# Reading an antibody interface on a bacterial HMA domain

A histidine flanked by two nearby cysteines marks this site, at the start of a helix in a bacterial HMA domain-containing protein. The binder is an antibody Fv. All structures and outcomes here come from computation, not from experiment.

Target: MTEINIKIEGMSCEHCVMAVKKALNNLPAVIESNVKIGSALVKYDDAKGKVEDIKKAIEKAGYKAFE

Starting Fv: VH: QVQLQESGPGLVKPSETLSLTCTVSGGSIGSGRAPWGWIRQPPGKGLEWIGSINYGGLTLYNPSLKSRVTISVDTSKNQFSLKMNSMTAADTAVYYCARIGREDFDPSSGRYVDAMDYWGQGTLVTVSS VL: QSALTQPPSVSGAPGQRVAISCTGSSAHSLGDVFVHWYQQLPRTAPKLLIYGNSNRRSGVPDRFSGSQSGTSASLVITGLQPEDEADYFCQSPDFSLLAYVFGTGTKVTVL

This is the structural model for those sequences.
Amino acid sequence: MTEINIKIEGMSCEHCVMAVKKALNNLPAVIESNVKIGSALVKYDDAKGKVEDIKKAIEKAGYKAFE
Amino acid sequence: QVQLQESGPGLVKPSETLSLTCTVSGGSIGSGRAPWGWIRQPPGKGLEWIGSINYGGLTLYNPSLKSRVTISVDTSKNQFSLKMNSMTAADTAVYYCARIGREDFDPSSGRYVDAMDYWGQGTLVTVSS
Amino acid sequence: QSALTQPPSVSGAPGQRVAISCTGSSAHSLGDVFVHWYQQLPRTAPKLLIYGNSNRRSGVPDRFSGSQSGTSASLVITGLQPEDEADYFCQSPDFSLLAYVFGTGTKVTVL
Repeated sequence: MTEINIKIEGMSCEHCVMAVKKALNNLPAVIESNVKIGSALVKYDDAKGKVEDIKKAIEKAGYKAFE
Repeated sequence: QVQLQESGPGLVKPSETLSLTCTVSGGSIGSGRAPWGWIRQPPGKGLEWIGSINYGGLTLYNPSLKSRVTISVDTSKNQFSLKMNSMTAADTAVYYCARIGREDFDPSSGRYVDAMDYWGQGTLVTVSS
Repeated sequence: QSALTQPPSVSGAPGQRVAISCTGSSAHSLGDVFVHWYQQLPRTAPKLLIYGNSNRRSGVPDRFSGSQSGTSASLVITGLQPEDEADYFCQSPDFSLLAYVFGTGTKVTVL
């Protein structure tokens, strides 16, 4: 189990927060996420996925993600 | 000043698809970052959020409706739309479109909240044979 | 299901104070989210009254106030006027459902 804090740019609203949380919840590796404006704290199973998958999901949602 | 106007049929037969369009004037869907939403109200009853779409095309749907609902945006026409499949009598309601605006509640921190700050006048949709 | 709980009705004479509660469930605490309030006059669309728990929208009289305490929210109308007779709805995001959720609505009657 791995926990990471992702910095997120371009996210400025509650709809944005819910959209990112929805995108992360769709990832099988993600166990838990705490999404706030500007960041996400993500617990994931590193046997099932990688941080790149998390970043891609956030970027597909329309935001920039940084470790 | 932003204005929203619903358009579409007022009568839908059971099992058919409702299709509504919201036309936005006095502002641009494509230039803002506000999400746009659909809300309904059965006669004499409360408000129910149906779903919303942001400027990037991402949707959120009410979990109880999400299998039947599609929301889309056409920025060239300054419109967004609702399709709802498999309509029943329980879906008879006034349907509103709204802007989910950013309200500045803490300017020192740069934090905003989403509130439905502009609403259309609503359109009654009756589901009846 | 998923609606925020409000009393069905409250009433008061002109000049009096009325309060409308808005309560979430155990799965959706209002202490962790911002609550907004809408006024719906008869046969009209709702309009935004209070946002972010306590901020009045431009043009809203200061006799309307909102607050959040613990797991619930409240709208208070002081100096009640005949034009305040309307339905009032609270609304918040629910981050567990990933949805916006409205309250059940409260009819305010001016006696």

Binder residues carry the prefix VH or VL and are numbered sequentially along each chain, not by an antibody scheme. Residues without a prefix belong to the target. Each variant is built on and compared with the template, meaning the best design so far.

## 1. VH S52Y, L58M and R102N

Problem: VH Ser52 hydrogen-bonds to target His15, VH Leu58 packs against Ala19 and Ala61, and VH Arg102 bonds to Ser12 while touching Cys13. Is replacing them a predicted upgrade?

Solution: No, more of a sidegrade, and the template stays. VH Tyr52 rests on His15, VH Met58 reaches Ala19 and Lys22, and VH Asn102 has no steady contact. New contacts elsewhere, including VL Phe34 with Glu14, may offset the lost hydrogen bonds.

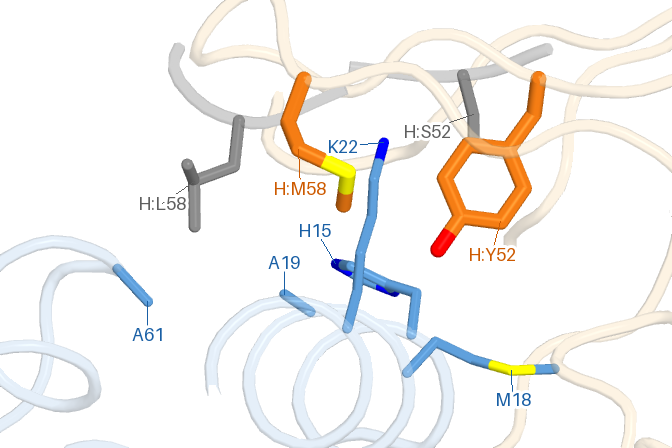
VH L58M and S52Y near His15, Ala19 and Lys22, with old side chains gray, new ones orange and target residues blue. Each close-up shows one of several predicted models, with close polar atoms joined by dashes; a bond that most other predictions lack is treated as absent in the text.

## 2. VH S52H, Y112T and D114S

Problem: VH Ser52 bonds to His15, VH Tyr112 grazes Ser12, and VH Asp114 bonds to the backbone of Glu14 and His15. In the model, do these mutations tighten or loosen the complex?

Solution: They loosen it greatly, leaving no reliable pose. Losing polar anchors on both sides of the interface is a plausible cause.

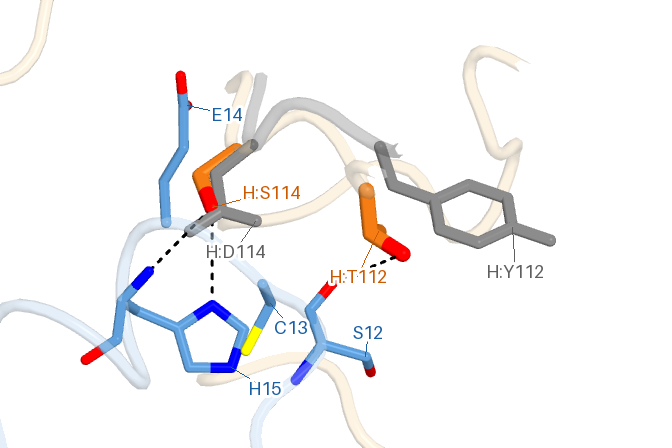
VH D114S and Y112T near Ser12, Glu14 and His15.

## 3. VH P35Q and V113D

Problem: VH Pro35 lies against His15, and VH Val113 brushes Glu14. Can these mutations be regarded as beneficial for predicted engagement?

Solution: No, they are highly detrimental, and the Fv cannot be placed with confidence. Glutamine may crowd His15, or the added carboxylate may repel Glu14.

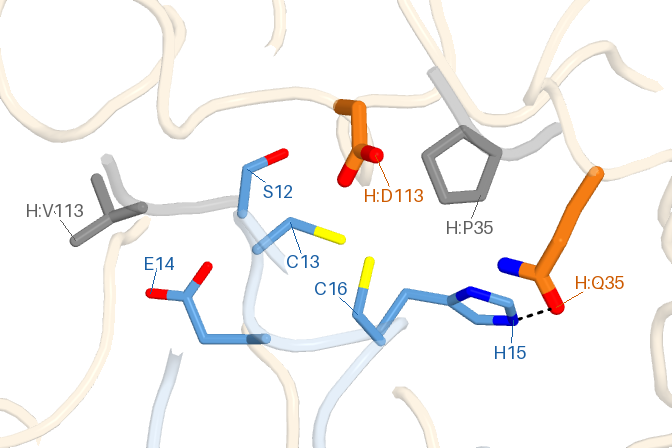
VH P35Q and V113D near Glu14 and His15.

## 4. VH S52Q and VL H36S

Problem: VH Ser52 bonds to His15, while VL His36 has no steady target contact. Is this pair an upgrade in the prediction?

Solution: No, a downgrade. VH Gln52 only skims His15, VL Ser36 stays off the target, and VH Arg102 loses Ser12 and Cys13. Glutamine can hydrogen-bond, but is probably too long to do so from here.

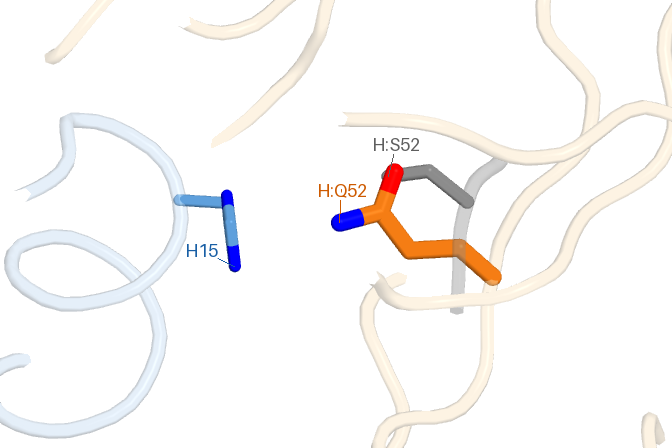
VH S52Q beside His15.

## 5. VH S52K, N54D and L58I

Problem: VH Ser52 bonds to His15, VH Asn54 lightly touches His15 and Tyr63, and VH Leu58 covers Ala19 and Ala61. Does the modelled complex tighten or loosen?

Solution: It loosens sharply, with no dependable pose. Placing new charges near His15, one on a long side chain, may cost more than the site repays.

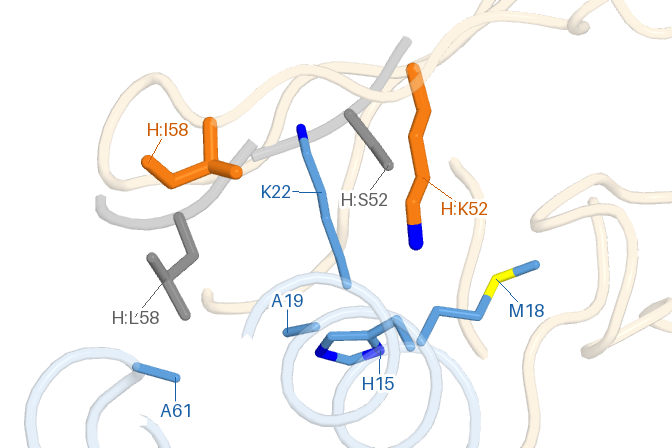
VH L58I and S52K near His15, Ala19 and Ala61.

## 6. VH L58N with VL P93A and L98V

Problem: VH Leu58 covers Ala19 and Ala61, VL Pro93 touches Met18, and VL Leu98 spans Met18, Lys21 and Lys22. Are these mutations expected to benefit engagement?

Solution: Yes, they are beneficial, and this variant becomes the template. VH Asn58 keeps the packing and adds a hydrogen bond to the Ala61 backbone. VL Ala93 touches Glu14 and Met18, while VL Val98 retains Met18 and Lys21. Elsewhere, VL Phe34 bonds to Glu14 and VH Arg111 reaches Ile37, though VH Arg102 loses its Ser12 bond. The new amide and smaller CDR-L3 side chains may seat the helix better, but their contributions cannot be separated.

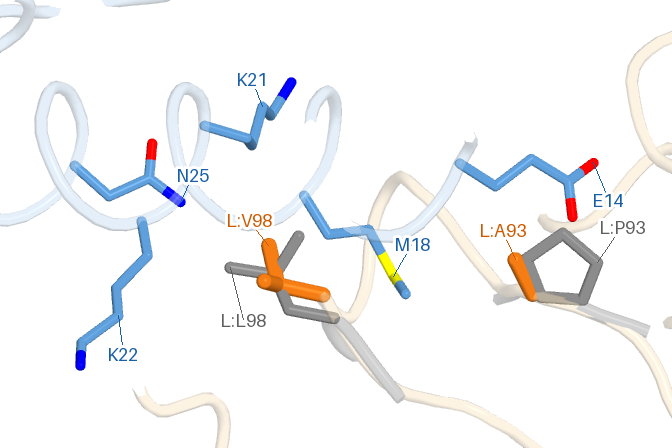
VL L98V and P93A near Glu14, Met18 and Lys21.

## 7. VH P35S and N54H

Problem: VH Pro35 and VH Asn54 both lie against His15. Is changing them a computed upgrade?

Solution: Yes, an upgrade, and both mutations join the template. VH Ser35 only brushes His15, while VH His54 packs against His15 and Cys16. VH Arg102 regains Ser12. VH Asp114 gives up its backbone partners but also leaves the like charge of Glu14. The broader ring contact and reduced repulsion may both help.

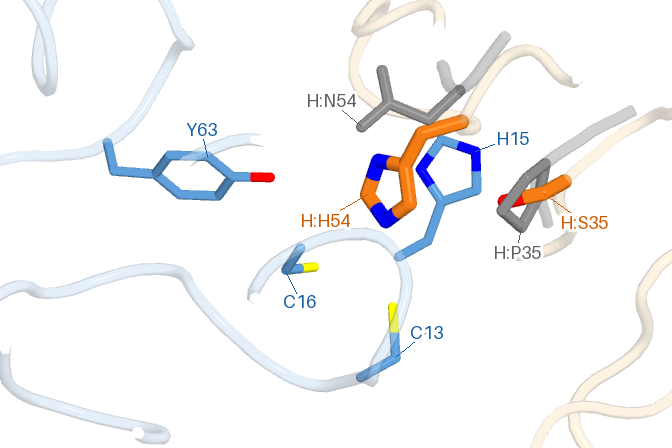
VH N54H and P35S near His15 and Cys16.

## 8. VH L60H and R111Y with VL A93Y

Problem: VH Leu60 covers His15, Met18, Ala19 and Lys22. VH Arg111 touches Glu14 and Ile37, and VL Ala93 touches Glu14 and Met18. Do these mutations tighten or loosen the modelled complex?

Solution: They loosen it severely, and no trustworthy pose emerges. Rigid rings may fit poorly against this helix, and a positive charge near Glu14 is also lost.

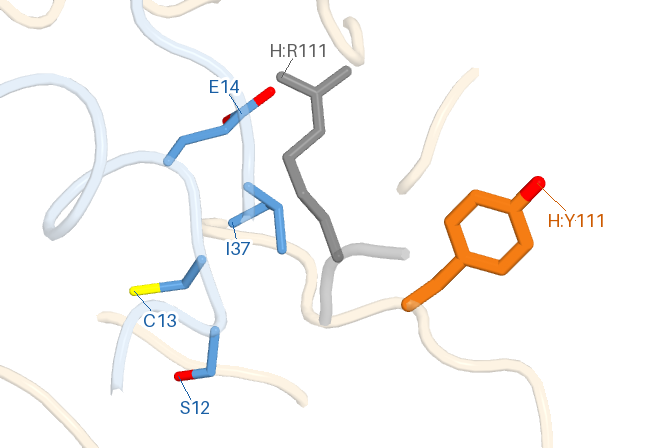
VH R111Y, laid onto the template's pose, near Glu14 and Ile37.

## 9. VH H54S and G110I with VL A93Y

Problem: VH His54 contacts His15 and Cys16, VH Gly110 grazes Ser12 and Ile37, and VL Ala93 meets Glu14 and Met18. Is this set predicted to benefit engagement?

Solution: No, it is strongly detrimental, and the pose is uncertain. VL A93Y is shared with variant 8, suggesting crowding near Met18, although it is never tested alone.

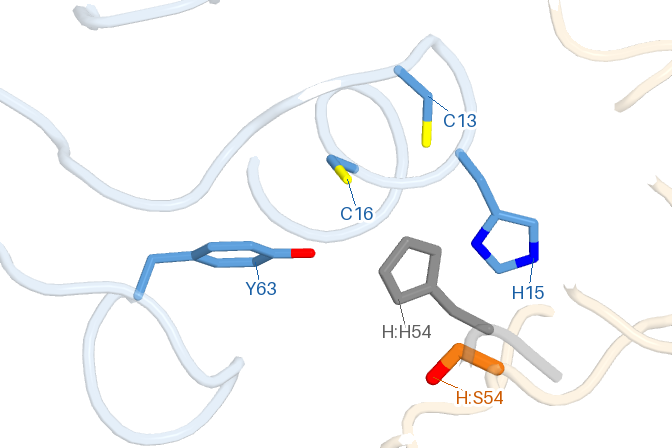
VH H54S, laid onto the template's pose, near His15 and Cys16.

## 10. VH L60V and F105Y

Problem: VH Leu60 reaches along the helix from His15 to Lys22, while VH Phe105 has no steady contact. Is the pair a predicted upgrade?

Solution: No, a downgrade. VH Val60 keeps His15, Met18 and Ala19 but misses Lys22, and VL Ala93 loses Met18. VH Tyr105 remains off the target, so valine's shorter reach is the likelier explanation.

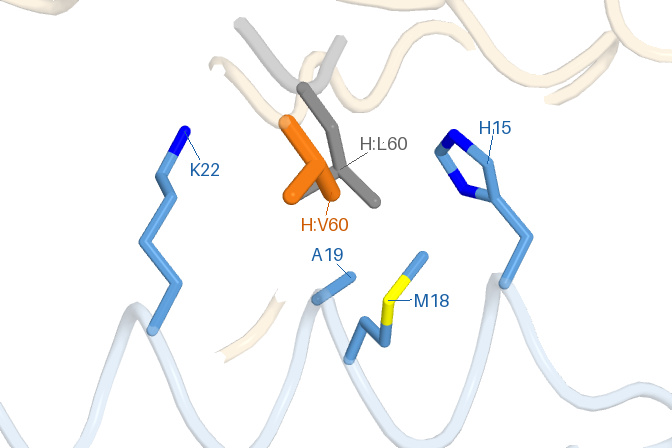
VH L60V near His15, Met18, Ala19 and Lys22.

## 11. VH T59S and D114F with VL D94N

Problem: VH Thr59 bonds to Lys22 through its backbone, VH Asp114 skims Cys13, and VL Asp94 skims Met18. In the model, does the complex tighten or loosen?

Solution: It loosens. VH Ser59 and VL Asn94 keep the old contacts, and VH Phe114 packs against Cys13. However, VH Arg102 and VH Tyr112 lose their Ser12 bonds, and VH Arg111 leaves Glu14. The aspartate may help shape CDR-H3 for those contacts.

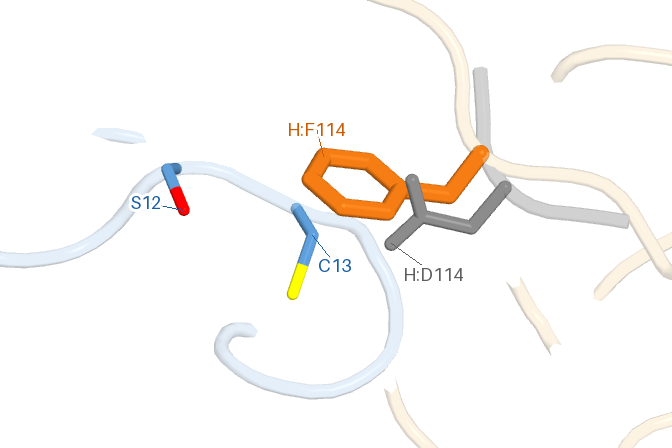
VH D114F near Ser12 and Cys13.

## 12. VH D114N and VL F95Y

Problem: VH Asp114 skims Cys13, and VL Phe95 lies across Glu14, Val17 and Met18. Can these mutations be regarded as beneficial in the prediction?

Solution: No, they are very detrimental. VL Tyr95 keeps the same partners, and VH Asn114 brushes Cys13 and Glu14. Again VH Arg102 loses Ser12 and VH Arg111 loses Glu14. A hydroxyl may suit the nonpolar patch poorly, but the contacts do not fully explain so large a drop.

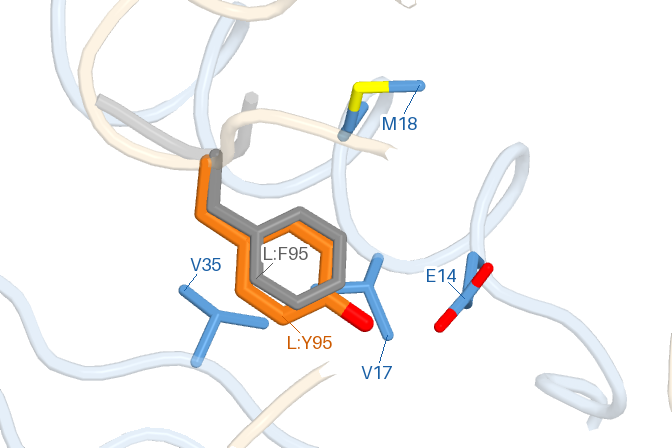
VL F95Y near Glu14, Val17 and Met18.

## 13. VH S35D and Y112M with VL Y100I

Problem: VH Ser35 brushes His15, VH Tyr112 packs and backbone-bonds with Ser12, and VL Tyr100 covers His15 and Met18. Is this set a computed upgrade?

Solution: No, a major downgrade. VH Asp35 packs against His15, VH Met112 keeps only the backbone bond, and VL Ile100 hardly reaches Met18. CDR-H2 loses its His15 hydrogen bond and its packing with Cys16 and Ala19. The enclosure around His15 appears to be disrupted.

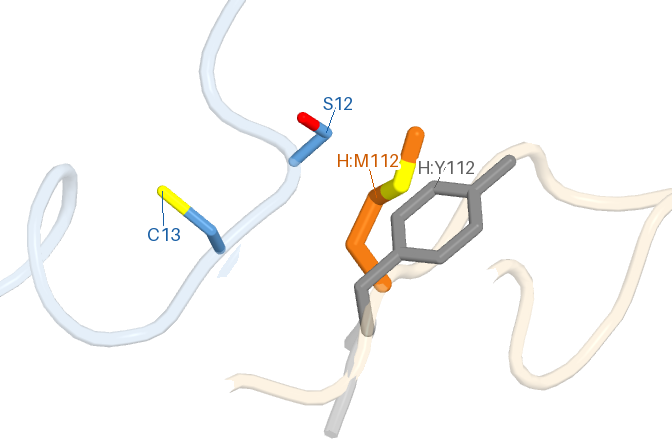
VH Y112M near Ser12 and Cys13.

## 14. VH L60F and R111I with VL F34Y

Problem: VH Leu60 spans His15 to Lys22, VH Arg111 touches Glu14 and Ile37, and VL Phe34 packs and backbone-bonds with Glu14. Does the modelled complex tighten or loosen?

Solution: It loosens greatly. VL Tyr34 keeps its contacts, VH Ile111 trades Glu14 for Ser12 and Cys13, and VH Phe60 loses His15. The same CDR-H2 contacts vanish as in variant 13, perhaps because the larger ring pushes that loop away. VH Asp114 also returns near Glu14's negative charge.

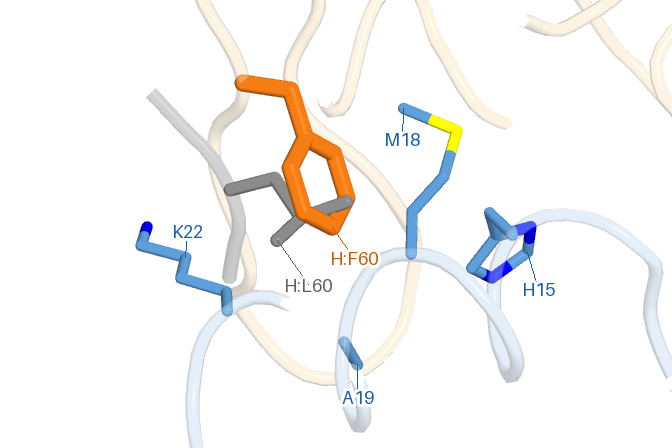
VH L60F near His15, Met18, Ala19 and Lys22.

## 15. VH F105Y, Y112W and D114G

Problem: VH Phe105 has no steady contact, VH Tyr112 packs and backbone-bonds with Ser12, and VH Asp114 skims Cys13. Is changing them expected to benefit engagement?

Solution: No, it is strongly detrimental. VH Trp112 touches Ser12 and Cys13 without the backbone bond, and VH Tyr105 and VH Gly114 make no steady contact. VH Arg102 and VH Arg111 again lose Ser12 and Glu14, consistent with the aspartate supporting CDR-H3.

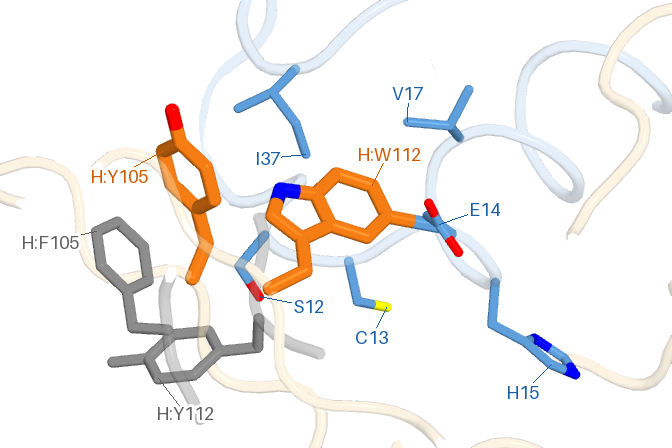
VH Y112W and F105Y near Ser12, Cys13 and Glu14.

## 16. VH S35I, N58L and R102S

Problem: VH Ser35 brushes His15, and VH Arg102 bonds to Ser12. VH Asn58 packs against Ala19 and bonds to Tyr63 and the Ala61 backbone. Are these mutations a predicted upgrade?

Solution: No, a downgrade. VH Ile35 packs against His15, but VH Leu58 makes only glancing contacts and VH Ser102 has no steady partner. Neither leucine nor the short serine replaces the lost hydrogen bonds, which probably outweigh the added packing.

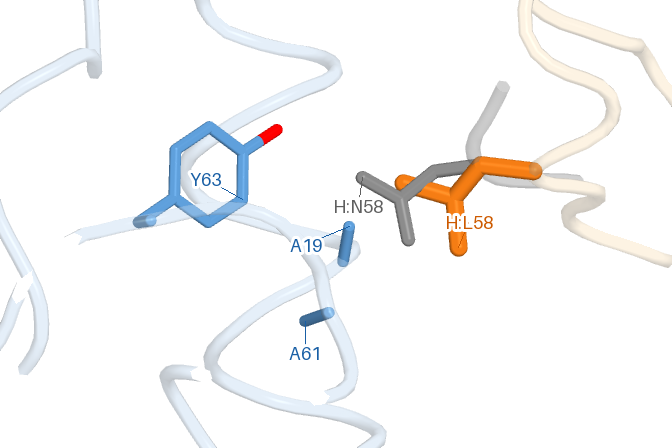
VH N58L near Ala19, Ala61 and Tyr63.

## 17. VH H54D and R102P with VL V98D

Problem: VH His54 contacts His15 and Cys16, VH Arg102 bonds to Ser12, and VL Val98 touches Met18 and Lys21. Do these mutations tighten or loosen the modelled complex?

Solution: They loosen it greatly. VH Asp54 bonds to His15 but leaves Cys16, VL Asp98 forms a salt bridge with Lys21, and VH Pro102 has no steady contact. The new polar bonds may not repay the cost of shielding carboxylates from water, and proline may distort CDR-H3.

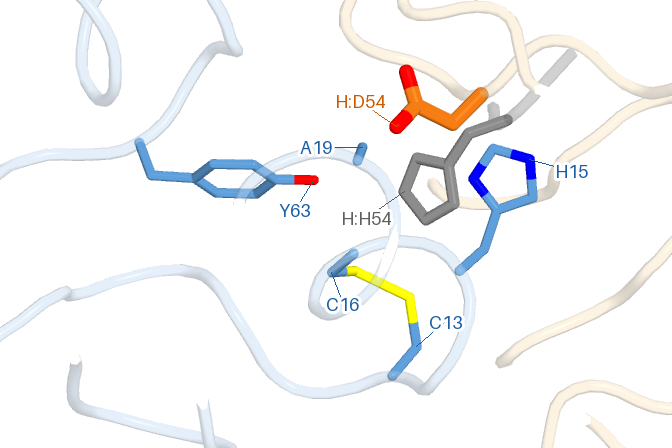
VH H54D near His15 and Cys16.

## The resulting design

Variant 7 is the best overall, carrying VH P35S, N54H and L58N with VL P93A and L98V. It is predicted to bind far better than the starting Fv, with a confidently modelled interface.

Final Fv: VH: QVQLQESGPGLVKPSETLSLTCTVSGGSIGSGRASWGWIRQPPGKGLEWIGSIHYGGNTLYNPSLKSRVTISVDTSKNQFSLKMNSMTAADTAVYYCARIGREDFDPSSGRYVDAMDYWGQGTLVTVSS VL: QSALTQPPSVSGAPGQRVAISCTGSSAHSLGDVFVHWYQQLPRTAPKLLIYGNSNRRSGVPDRFSGSQSGTSASLVITGLQPEDEADYFCQSADFSLVAYVFGTGTKVTVL

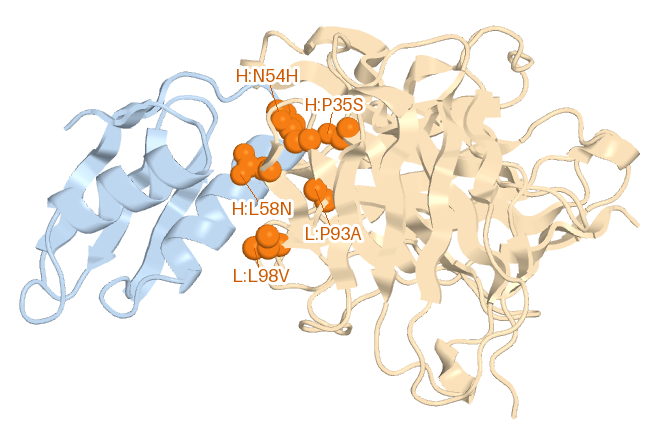
The final complex, with the target pale blue, the binder pale orange and side chains that differ from the start as orange spheres.

## What this target wants

Because mutations arrive in groups, each preference is an inference. Around His15, the predictions favor a small hydrogen-bonding serine at VH 52, a histidine at VH 54 that also reaches Cys16, and an aromatic ring at VL 100. VH 58 suits an amide that can bond to Tyr63 and the Ala61 backbone, while the VH 59 backbone holds Lys22.

Around Met18, they favor fitted nonpolar side chains: leucine at VH 60, phenylalanine at VL 95, and compact alanine and valine at VL 93 and 98. Near Ser12 and Glu14, they favor keeping VH Arg102, VH Arg111, VH Tyr112 and VL Phe34, along with VH Asp114, whose role seems indirect.

The predictions argue against bulk at VL 93, rings or a shorter side chain at VH 60, and new charges around His15 or Met18. An added contact, even a salt bridge, is no guarantee of better predicted binding when existing ones are disturbed.